A cysteine on a strand, with helices and loops nearby, is the most distinctive residue of the site considered here. It belongs to MKP1, a protein-tyrosine phosphatase from Arabidopsis thaliana.

Target sequence: ECSKVADHIYVGGDAVAKDKSILKNNGITHILNCVGFICPEYFKSDFCYRSLWLQDSPSEDITSILYDVFDYFEDVREQSGRIFVHCCQGVSRSTSLVIAYLMWREGQSFDDAFQYVKSARGIADPNMGFACQLLQCQKRVHA

The binder is an antibody Fv with this starting sequence: VH: EVQLVESGGGLVQPGRSLRLSCTASGFTFSRAWMDWVRQAPGKGLEWVAEIRSKANSYATYYAESVKGRFTISRDDSKSIVYLQMNSLRTEDTALYYCARLFYGDFYMDVWGKGTTVTVSS VL: DIQMTQSPSSVSASVGDRVTITCRASQSVSSYLNWYQQKPGKAPKLLIYYASNLQSGVPSRFSGSGSGTDFTLTISSLQPEDFASYFCQQGYSTPYTFGGGTKVEME

Modelled complex:
Amino acid sequence: ECSKVADHIYVGGDAVAKDKSILKNNGITHILNCVGFICPEYFKSDFCYRSLWLQDSPSEDITSILYDVFDYFEDVREQSGRIFVHCCQGVSRSTSLVIAYLMWREGQSFDDAFQYVKSARGIADPNMGFACQLLQCQKRVHA
Amino acid sequence: EVQLVESGGGLVQPGRSLRLSCTASGFTFSRAWMDWVRQAPGKGLEWVAEIRSKANSYATYYAESVKGRFTISRDDSKSIVYLQMNSLRTEDTALYYCARLFYGDFYMDVWGKGTTVTVSS
Amino acid sequence: DIQMTQSPSSVSASVGDRVTITCRASQSVSSYLNWYQQKPGKAPKLLIYYASNLQSGVPSRFSGSGSGTDFTLTISSLQPEDFASYFCQQGYSTPYTFGGGTKVEME
């Protein structure tokens, strides 16, 4: 399922990532593939891809890449594009990056950003390590 | 003002090398994708090469006609994109434009005035 | 590579005429089709992006339509400054390719 979680941001799993018609019907122009070691860039000629190699593990460090991800989201927004962010199931990795972005861009607390994303995508469930990391960096991203 | 200024063109013999430069100003160069497009005298436009931003690991792409001979690169600290052209052939004779690519819909919204490369014996 | 076939190669027209230029792709490019204007001695200038979106600062007499393989650029009422060459370009996949161009010249 492809979920619109913000004006220019859509989230889903591998099933959506490999369905060109769903992606095109939602006006997707850019794809952030969180699991580049598993999922290929299915439609290189149709979309602009960026791939990350994130494990769905509490020990995976996502804070070190957040500002690069924010820059990419902002570049897409400034170009009036739409970005599809995915991992395998669209539950933990992709949703964690979007939650972090909303914290940064909108000034939301982790709890508020999480509830906002969860209201748009009910299966959103960052792993405990990602949640802790986002809580710990909340003051930094709000600066 | 957004501006692209190419330089480094000239007359060169077949088999020789030449490096083109494109100096950018008026925008955040480090986030932009940059392309080279050429136009042979009296002919249409031919895309040559593209280099993407740091966020895209500086990925590069080339037209088949130049692959293996041309190398696109960039220096974000100087806001310059380069085209290193090796093993030049007479069919490489053209006006070479530097362009900024808008990666949302893959169009070139800013163009330089071009620099002329003439390859002849 | 996706081939772009543009027609006609030239058009003789008068100020006030409606001018239509077509562009055909050898395979579907969805709506990733852009139009450029080029005047003699000048760099190309973007007119239309994503098949039908008018670039900022481009007069409303220019319009684009189409999707898939067949695309059209229309100038509803030709002005003196519109005598130029026009090129389509697909942005669907690298290598990006241009049509052969259409020269619009004064009758």

Binder residues are marked heavy or light, and numbering runs sequentially along each chain. Each variant is built on the reference, meaning the best design so far. The first reference is the starting design, which has no reliable placement on the target. All structures and outcomes here are computed predictions, untested by experiment.

Would ordering heavy Trp33Ile and Phe106Thr with light Ser30Glu and Tyr32Asn give a better binder than the starting design?

Prediction: No, an equally poor one. Three aromatic rings leave the binding loops and a negative charge arrives. Neither design settles convincingly on the target, so there are no contacts to compare. The reference stays.

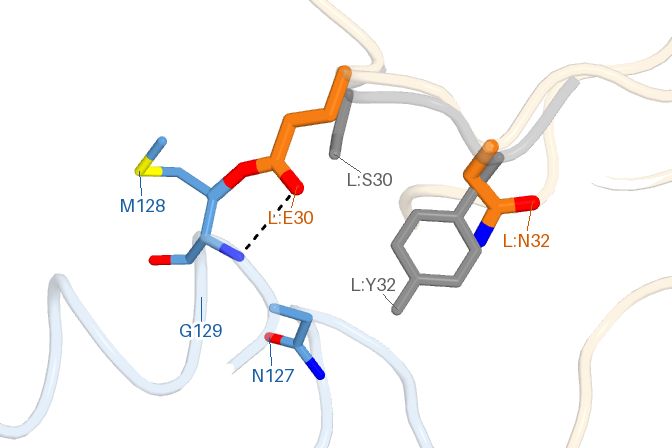
Light Ser30Glu and Tyr32Asn appear near target Asn127, Met128 and Gly129, with the old binder overlaid on the new pose, old side chains gray, new ones orange and target residues blue. Each close-up shows one of several predicted models, with close polar atoms joined by dashes; the text goes by what most predictions agree on, which may be fewer bonds.

Does binding improve with heavy Arg31His, Phe102Thr and Phe106Ile plus light Ser30Glu and Tyr92Lys?

Prediction: No, it is just as poor. This variant also sheds three aromatic side chains, and it redistributes charge across the loops. Its position on the target remains uncertain, and none of the replacements is kept.

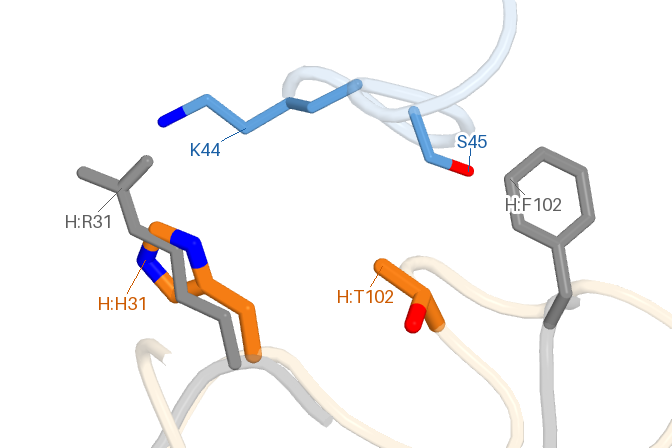
Heavy Arg31His and Phe102Thr are shown near target Lys44 and Ser45, with the old binder overlaid on the new pose.

Do heavy Lys54Ser, Ala55Lys, Gly104Ser and Phe106Trp with light Tyr96Leu leave binding better or worse?

Prediction: Better. A positive charge shifts one place along heavy CDR2, while heavy CDR3 loses a flexible glycine and gains a larger ring. The placement is still unreliable, so contacts cannot explain the gain, and no single replacement can claim it. All five enter the new reference.

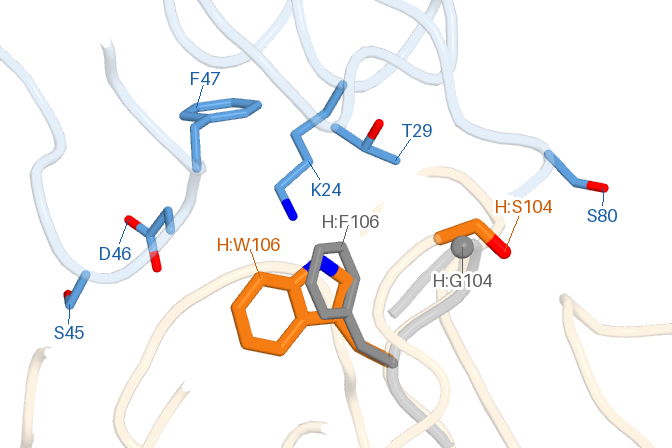
Heavy Phe106Trp and Gly104Ser are shown with target Thr29, Asp46, Ser80 and their neighbors, with the old binder overlaid on the new pose.

With heavy Lys55Arg and Ser104Gly, would the binder hold the target more firmly?

Prediction: No, less firmly. Arginine preserves the charge at heavy 55 but changes its shape, and glycine may loosen heavy CDR3. Without a dependable pose, either could be responsible. The reference is unchanged.

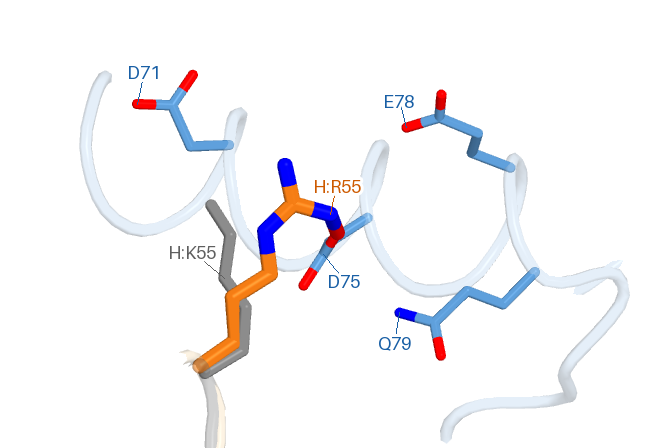
Heavy Lys55Arg is shown with target Asp71, Asp75, Glu78 and Gln79.

Does the variant with heavy Asn56Asp and Ser104Asn plus light Tyr50Arg represent an improvement?

Prediction: Yes, a large one. The binder now takes up a credible pose. In CDR3, heavy Asn104 rests against target Thr29 and hydrogen-bonds to the backbone of target Ser80, a natural role for an amide facing a loop. Heavy Asp56 only grazes target Cys48, and light Arg50, in CDR2, makes no lasting contact. These contacts point toward heavy 104, although this variant does not isolate it. All three replacements carry forward.

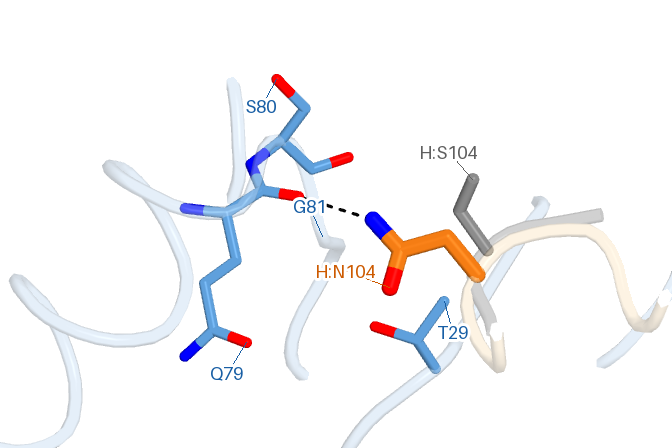
Heavy Ser104Asn is shown with target Thr29, Gln79, Ser80 and Gly81.

Would ordering heavy Asp56Glu and Tyr61Trp give a better binder than the reference?

Prediction: No, a roughly equivalent one. The longer heavy Glu56 lies against target Cys48, which aspartate only brushes. In the framework, heavy Trp61 covers target Lys44 as well as Ser45, where tyrosine covers just the serine. However, heavy Arg52 loses its hydrogen bond to the backbone of target Phe47, and light Thr94 switches its bond from the side chain of target Ser45 to the backbone. Gains and losses may cancel, and the reference stays.

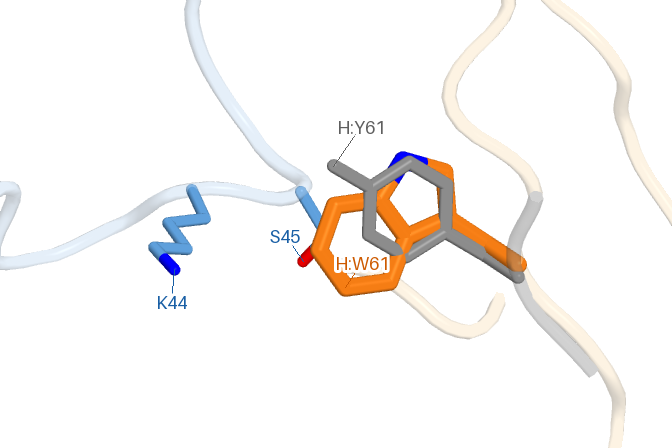
Heavy Tyr61Trp is shown beside target Lys44 and Ser45.

Compared with the reference, does binding improve with heavy Asn104Gly and Asp105Glu plus light Arg50Tyr?

Prediction: No, it declines sharply. With no side chain, heavy Gly104 loses the hydrogen bond to target Ser80 and scarcely reaches target Thr29. Heavy 105 and light 50 have no stable target contact before or after, while light Thr94 again switches to the backbone of target Ser45. The missing asparagine is the likeliest cause, and the variant is dropped.

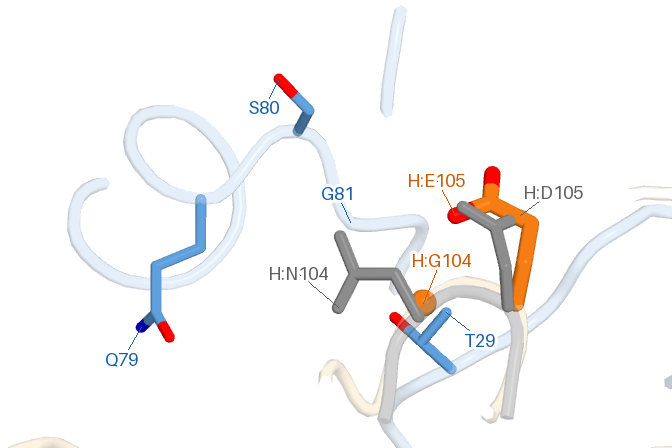
Heavy Asn104Gly and Asp105Glu are shown with target Thr29, Gln79, Ser80 and Gly81.

Do heavy Asp105Glu and light Arg50Tyr by themselves leave binding better or worse?

Prediction: Slightly worse. Neither position engages the target consistently, so contacts do not explain the dip, and the reference stays. This variant differs from the previous one only in keeping heavy Asn104, which ties most of that much larger loss to the glycine.

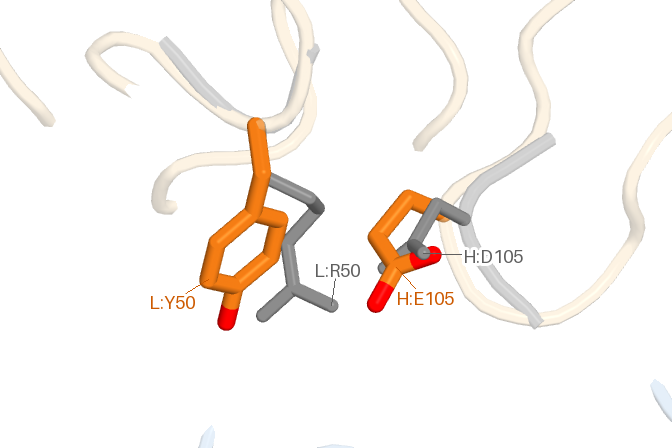
Light Arg50Tyr and heavy Asp105Glu are shown, with no target residue close enough to draw.

Would heavy Ala32Ser and Ser53Asn with light Arg50Tyr make the binder hold on more firmly?

Prediction: No, less firmly. Heavy 32 in CDR1, heavy 53 in CDR2 and light 50 all lack persistent target contacts in either form. An indirect effect on loop shape is possible, but the contacts offer no explanation. None of these replacements is kept.

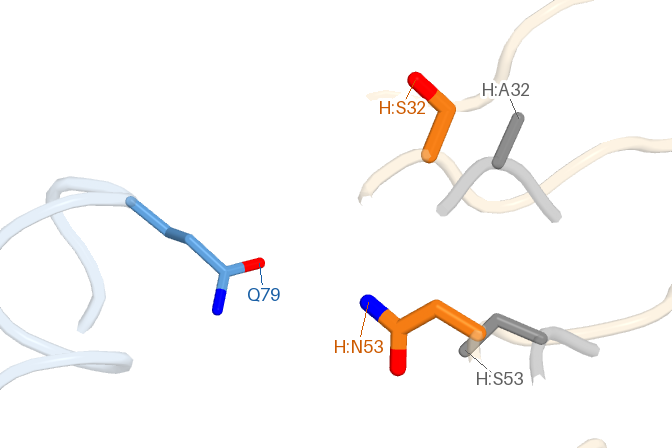
Heavy Ser53Asn and Ala32Ser are shown with target Gln79.

Is the variant with heavy Ala59Tyr, Tyr61Trp and Asn104His an improvement in binding?

Prediction: Yes, an improvement. Where alanine makes no regular contact, heavy Tyr59 in CDR2 lies against target Lys44 and hydrogen-bonds to it. Heavy Trp61 extends its position's coverage from target Ser45 to that same lysine, whose long hydrocarbon stem suits aromatic neighbors. Heavy His104 stays against target Thr29, leans on target Ser80, and bonds to the backbone of target Gln79 instead of Ser80.

Meanwhile, heavy Arg52 stops packing against target Ser45, and light Thr94 moves its bond to that serine's backbone. The three replacements share the credit and together define the new reference.

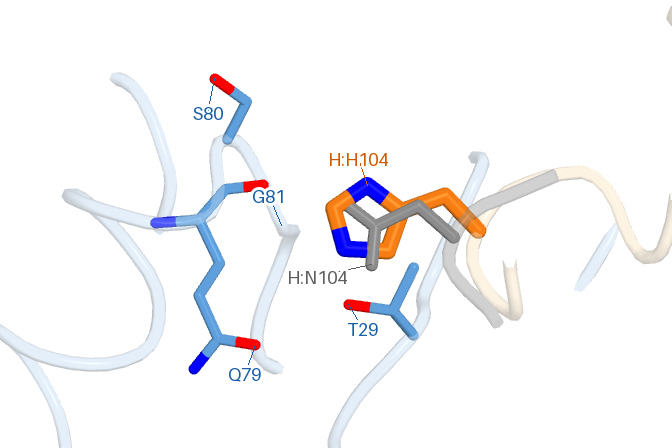
Heavy Asn104His is shown with target Thr29, Gln79, Ser80 and Gly81.

Would ordering light Tyr32Asp, Tyr92Glu and Ser93Lys give a better binder?

Prediction: No, a far worse one. In the reference, light Tyr32 in CDR1 lies along target Lys24 and bonds to its backbone. In CDR3, light Tyr92 rests on target Lys20 and Lys24, and light Ser93 hydrogen-bonds to target Lys20. The variant has no trustworthy pose at all. Acids might seem good partners for lysines, but they probably cannot replace the broad ring surfaces, and light Lys93 may repel target Lys20. The individual effects are unresolved, and the reference stands.

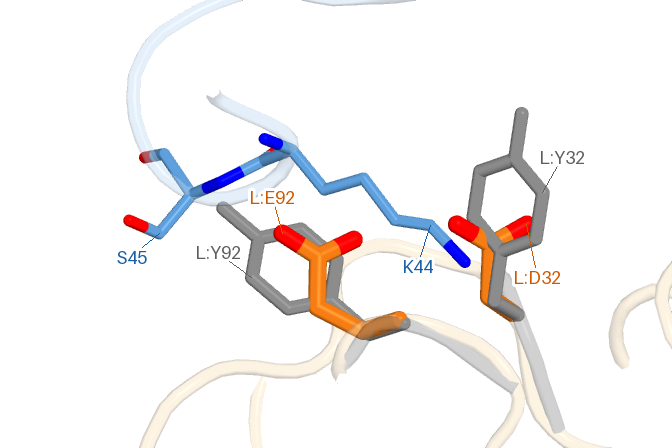
Light Tyr92Glu and Tyr32Asp are shown near target Lys44 and Ser45, with the old binder overlaid on the new pose.

Does binding improve over the reference with heavy Ala32Ser and Ser57Tyr?

Prediction: No, it is about on a par. Heavy 32 still has no firm contact. In CDR2, heavy Tyr57 skims target Tyr49 and Arg50, which serine does not engage. Heavy Arg52 regains its packing against target Ser45, while heavy Tyr103 loses its own against target Thr29. This looks like an even exchange, and the reference stays.

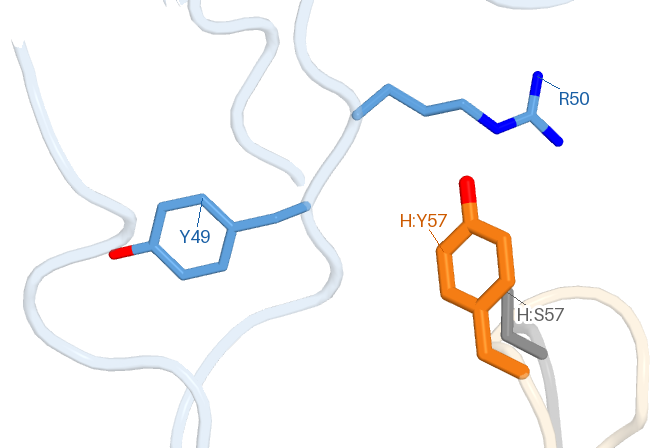
Heavy Ser57Tyr is shown with target Tyr49 and Arg50.

Do heavy Asp56Glu and Ser57Tyr with light Arg50Tyr leave binding better or worse?

Prediction: Neither; it looks about equal. In this reference heavy Asp56 already sits against target Cys48, and glutamate does the same. Heavy Tyr57 adds only a glancing touch on target Arg50, and light 50 remains unengaged. The extra bulk apparently adds little, and the variant is not kept.

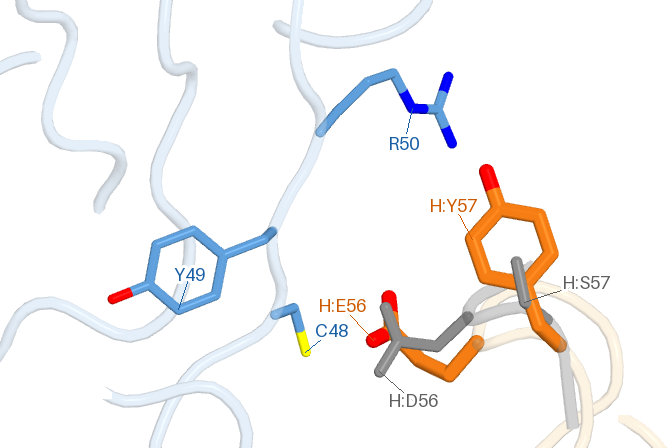
Heavy Asp56Glu and Ser57Tyr are shown with target Cys48, Tyr49 and Arg50.

With heavy Trp61Tyr alone, would the binder hold the target more firmly?

Prediction: No, less firmly. Tyrosine stays against target Ser45 but trades packing on target Lys44 for a hydrogen bond to its backbone. Heavy Arg52 loses its own bond to that backbone, and heavy Asp56 loses its packing against target Cys48. Heavy Lys55 gains packing against target Asp75, and light Thr94 returns to the side chain of target Ser45.

Tryptophan is kept, and its broader ring probably fits this helix better. Since it brings no net gain in the earlier pairing with heavy Asp56Glu, its value may depend on neighbors such as heavy Tyr59.

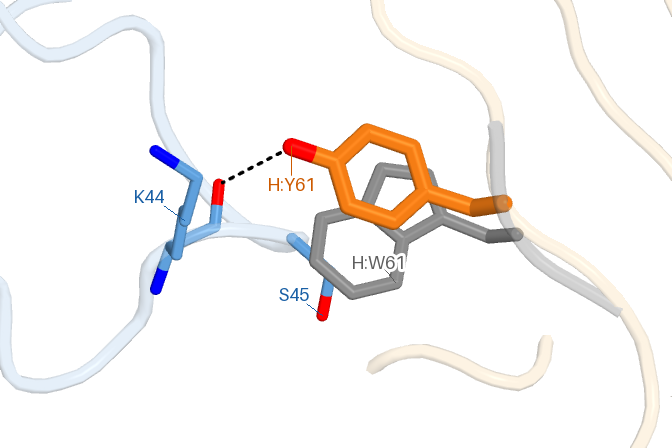
Heavy Trp61Tyr is shown beside target Lys44 and Ser45.

The best design overall is the reference established by heavy Ala59Tyr, Tyr61Trp and Asn104His. It also carries heavy Lys54Ser, Ala55Lys, Asn56Asp and Phe106Trp, with light Tyr50Arg and Tyr96Leu. It is predicted to bind far better than the start, with moderate confidence in the modelled interface.

Final sequence: VH: EVQLVESGGGLVQPGRSLRLSCTASGFTFSRAWMDWVRQAPGKGLEWVAEIRSSKDSYYTWYAESVKGRFTISRDDSKSIVYLQMNSLRTEDTALYYCARLFYHDWYMDVWGKGTTVTVSS VL: DIQMTQSPSSVSASVGDRVTITCRASQSVSSYLNWYQQKPGKAPKLLIYRASNLQSGVPSRFSGSGSGTDFTLTISSLQPEDFASYFCQQGYSTPLTFGGGTKVEME

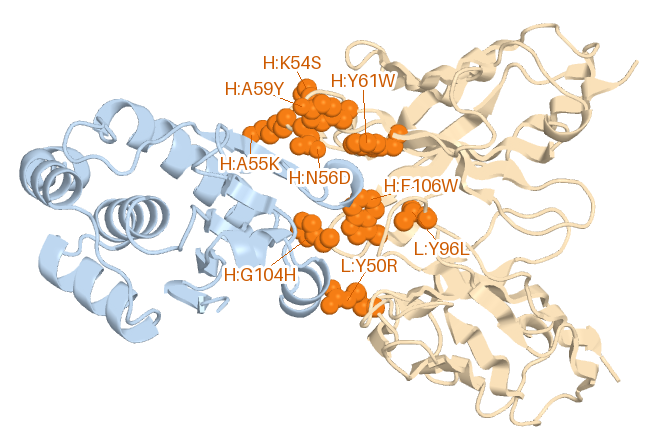
The whole final complex is shown with the target pale blue, the binder pale orange and side chains that differ from the start as orange spheres.

Against this target, the predictions favor aromatic side chains laid along lysines: heavy Tyr59 and Trp61 at target Lys44, light Tyr32 at target Lys24, and light Tyr92 across target Lys20 and Lys24. At heavy 104 they favor a polar side chain, such as asparagine or histidine, that can both rest on target Thr29 and bond to the target backbone at Gln79 or Ser80.

Other modelled contacts support these, though their separate contributions are untested. Heavy Trp33 and Asp56 meet target Cys48, heavy Tyr103 covers target Thr29 and His30, and heavy Trp106 lies against target Asp46. Heavy Arg52 bonds to the target backbone at Lys44, Ser45 and Phe47, while heavy Lys55 forms a salt bridge with target Asp75. The small hydroxyl side chains of light Ser30, Ser93 and Thr94 add hydrogen bonds.

The predictions argue against glycine at heavy 104, against returning heavy 61 to tyrosine in this setting, and against replacing light Tyr32, Tyr92 and Ser93 together with charged residues. They suggest little to gain from larger side chains at heavy 56 and 57.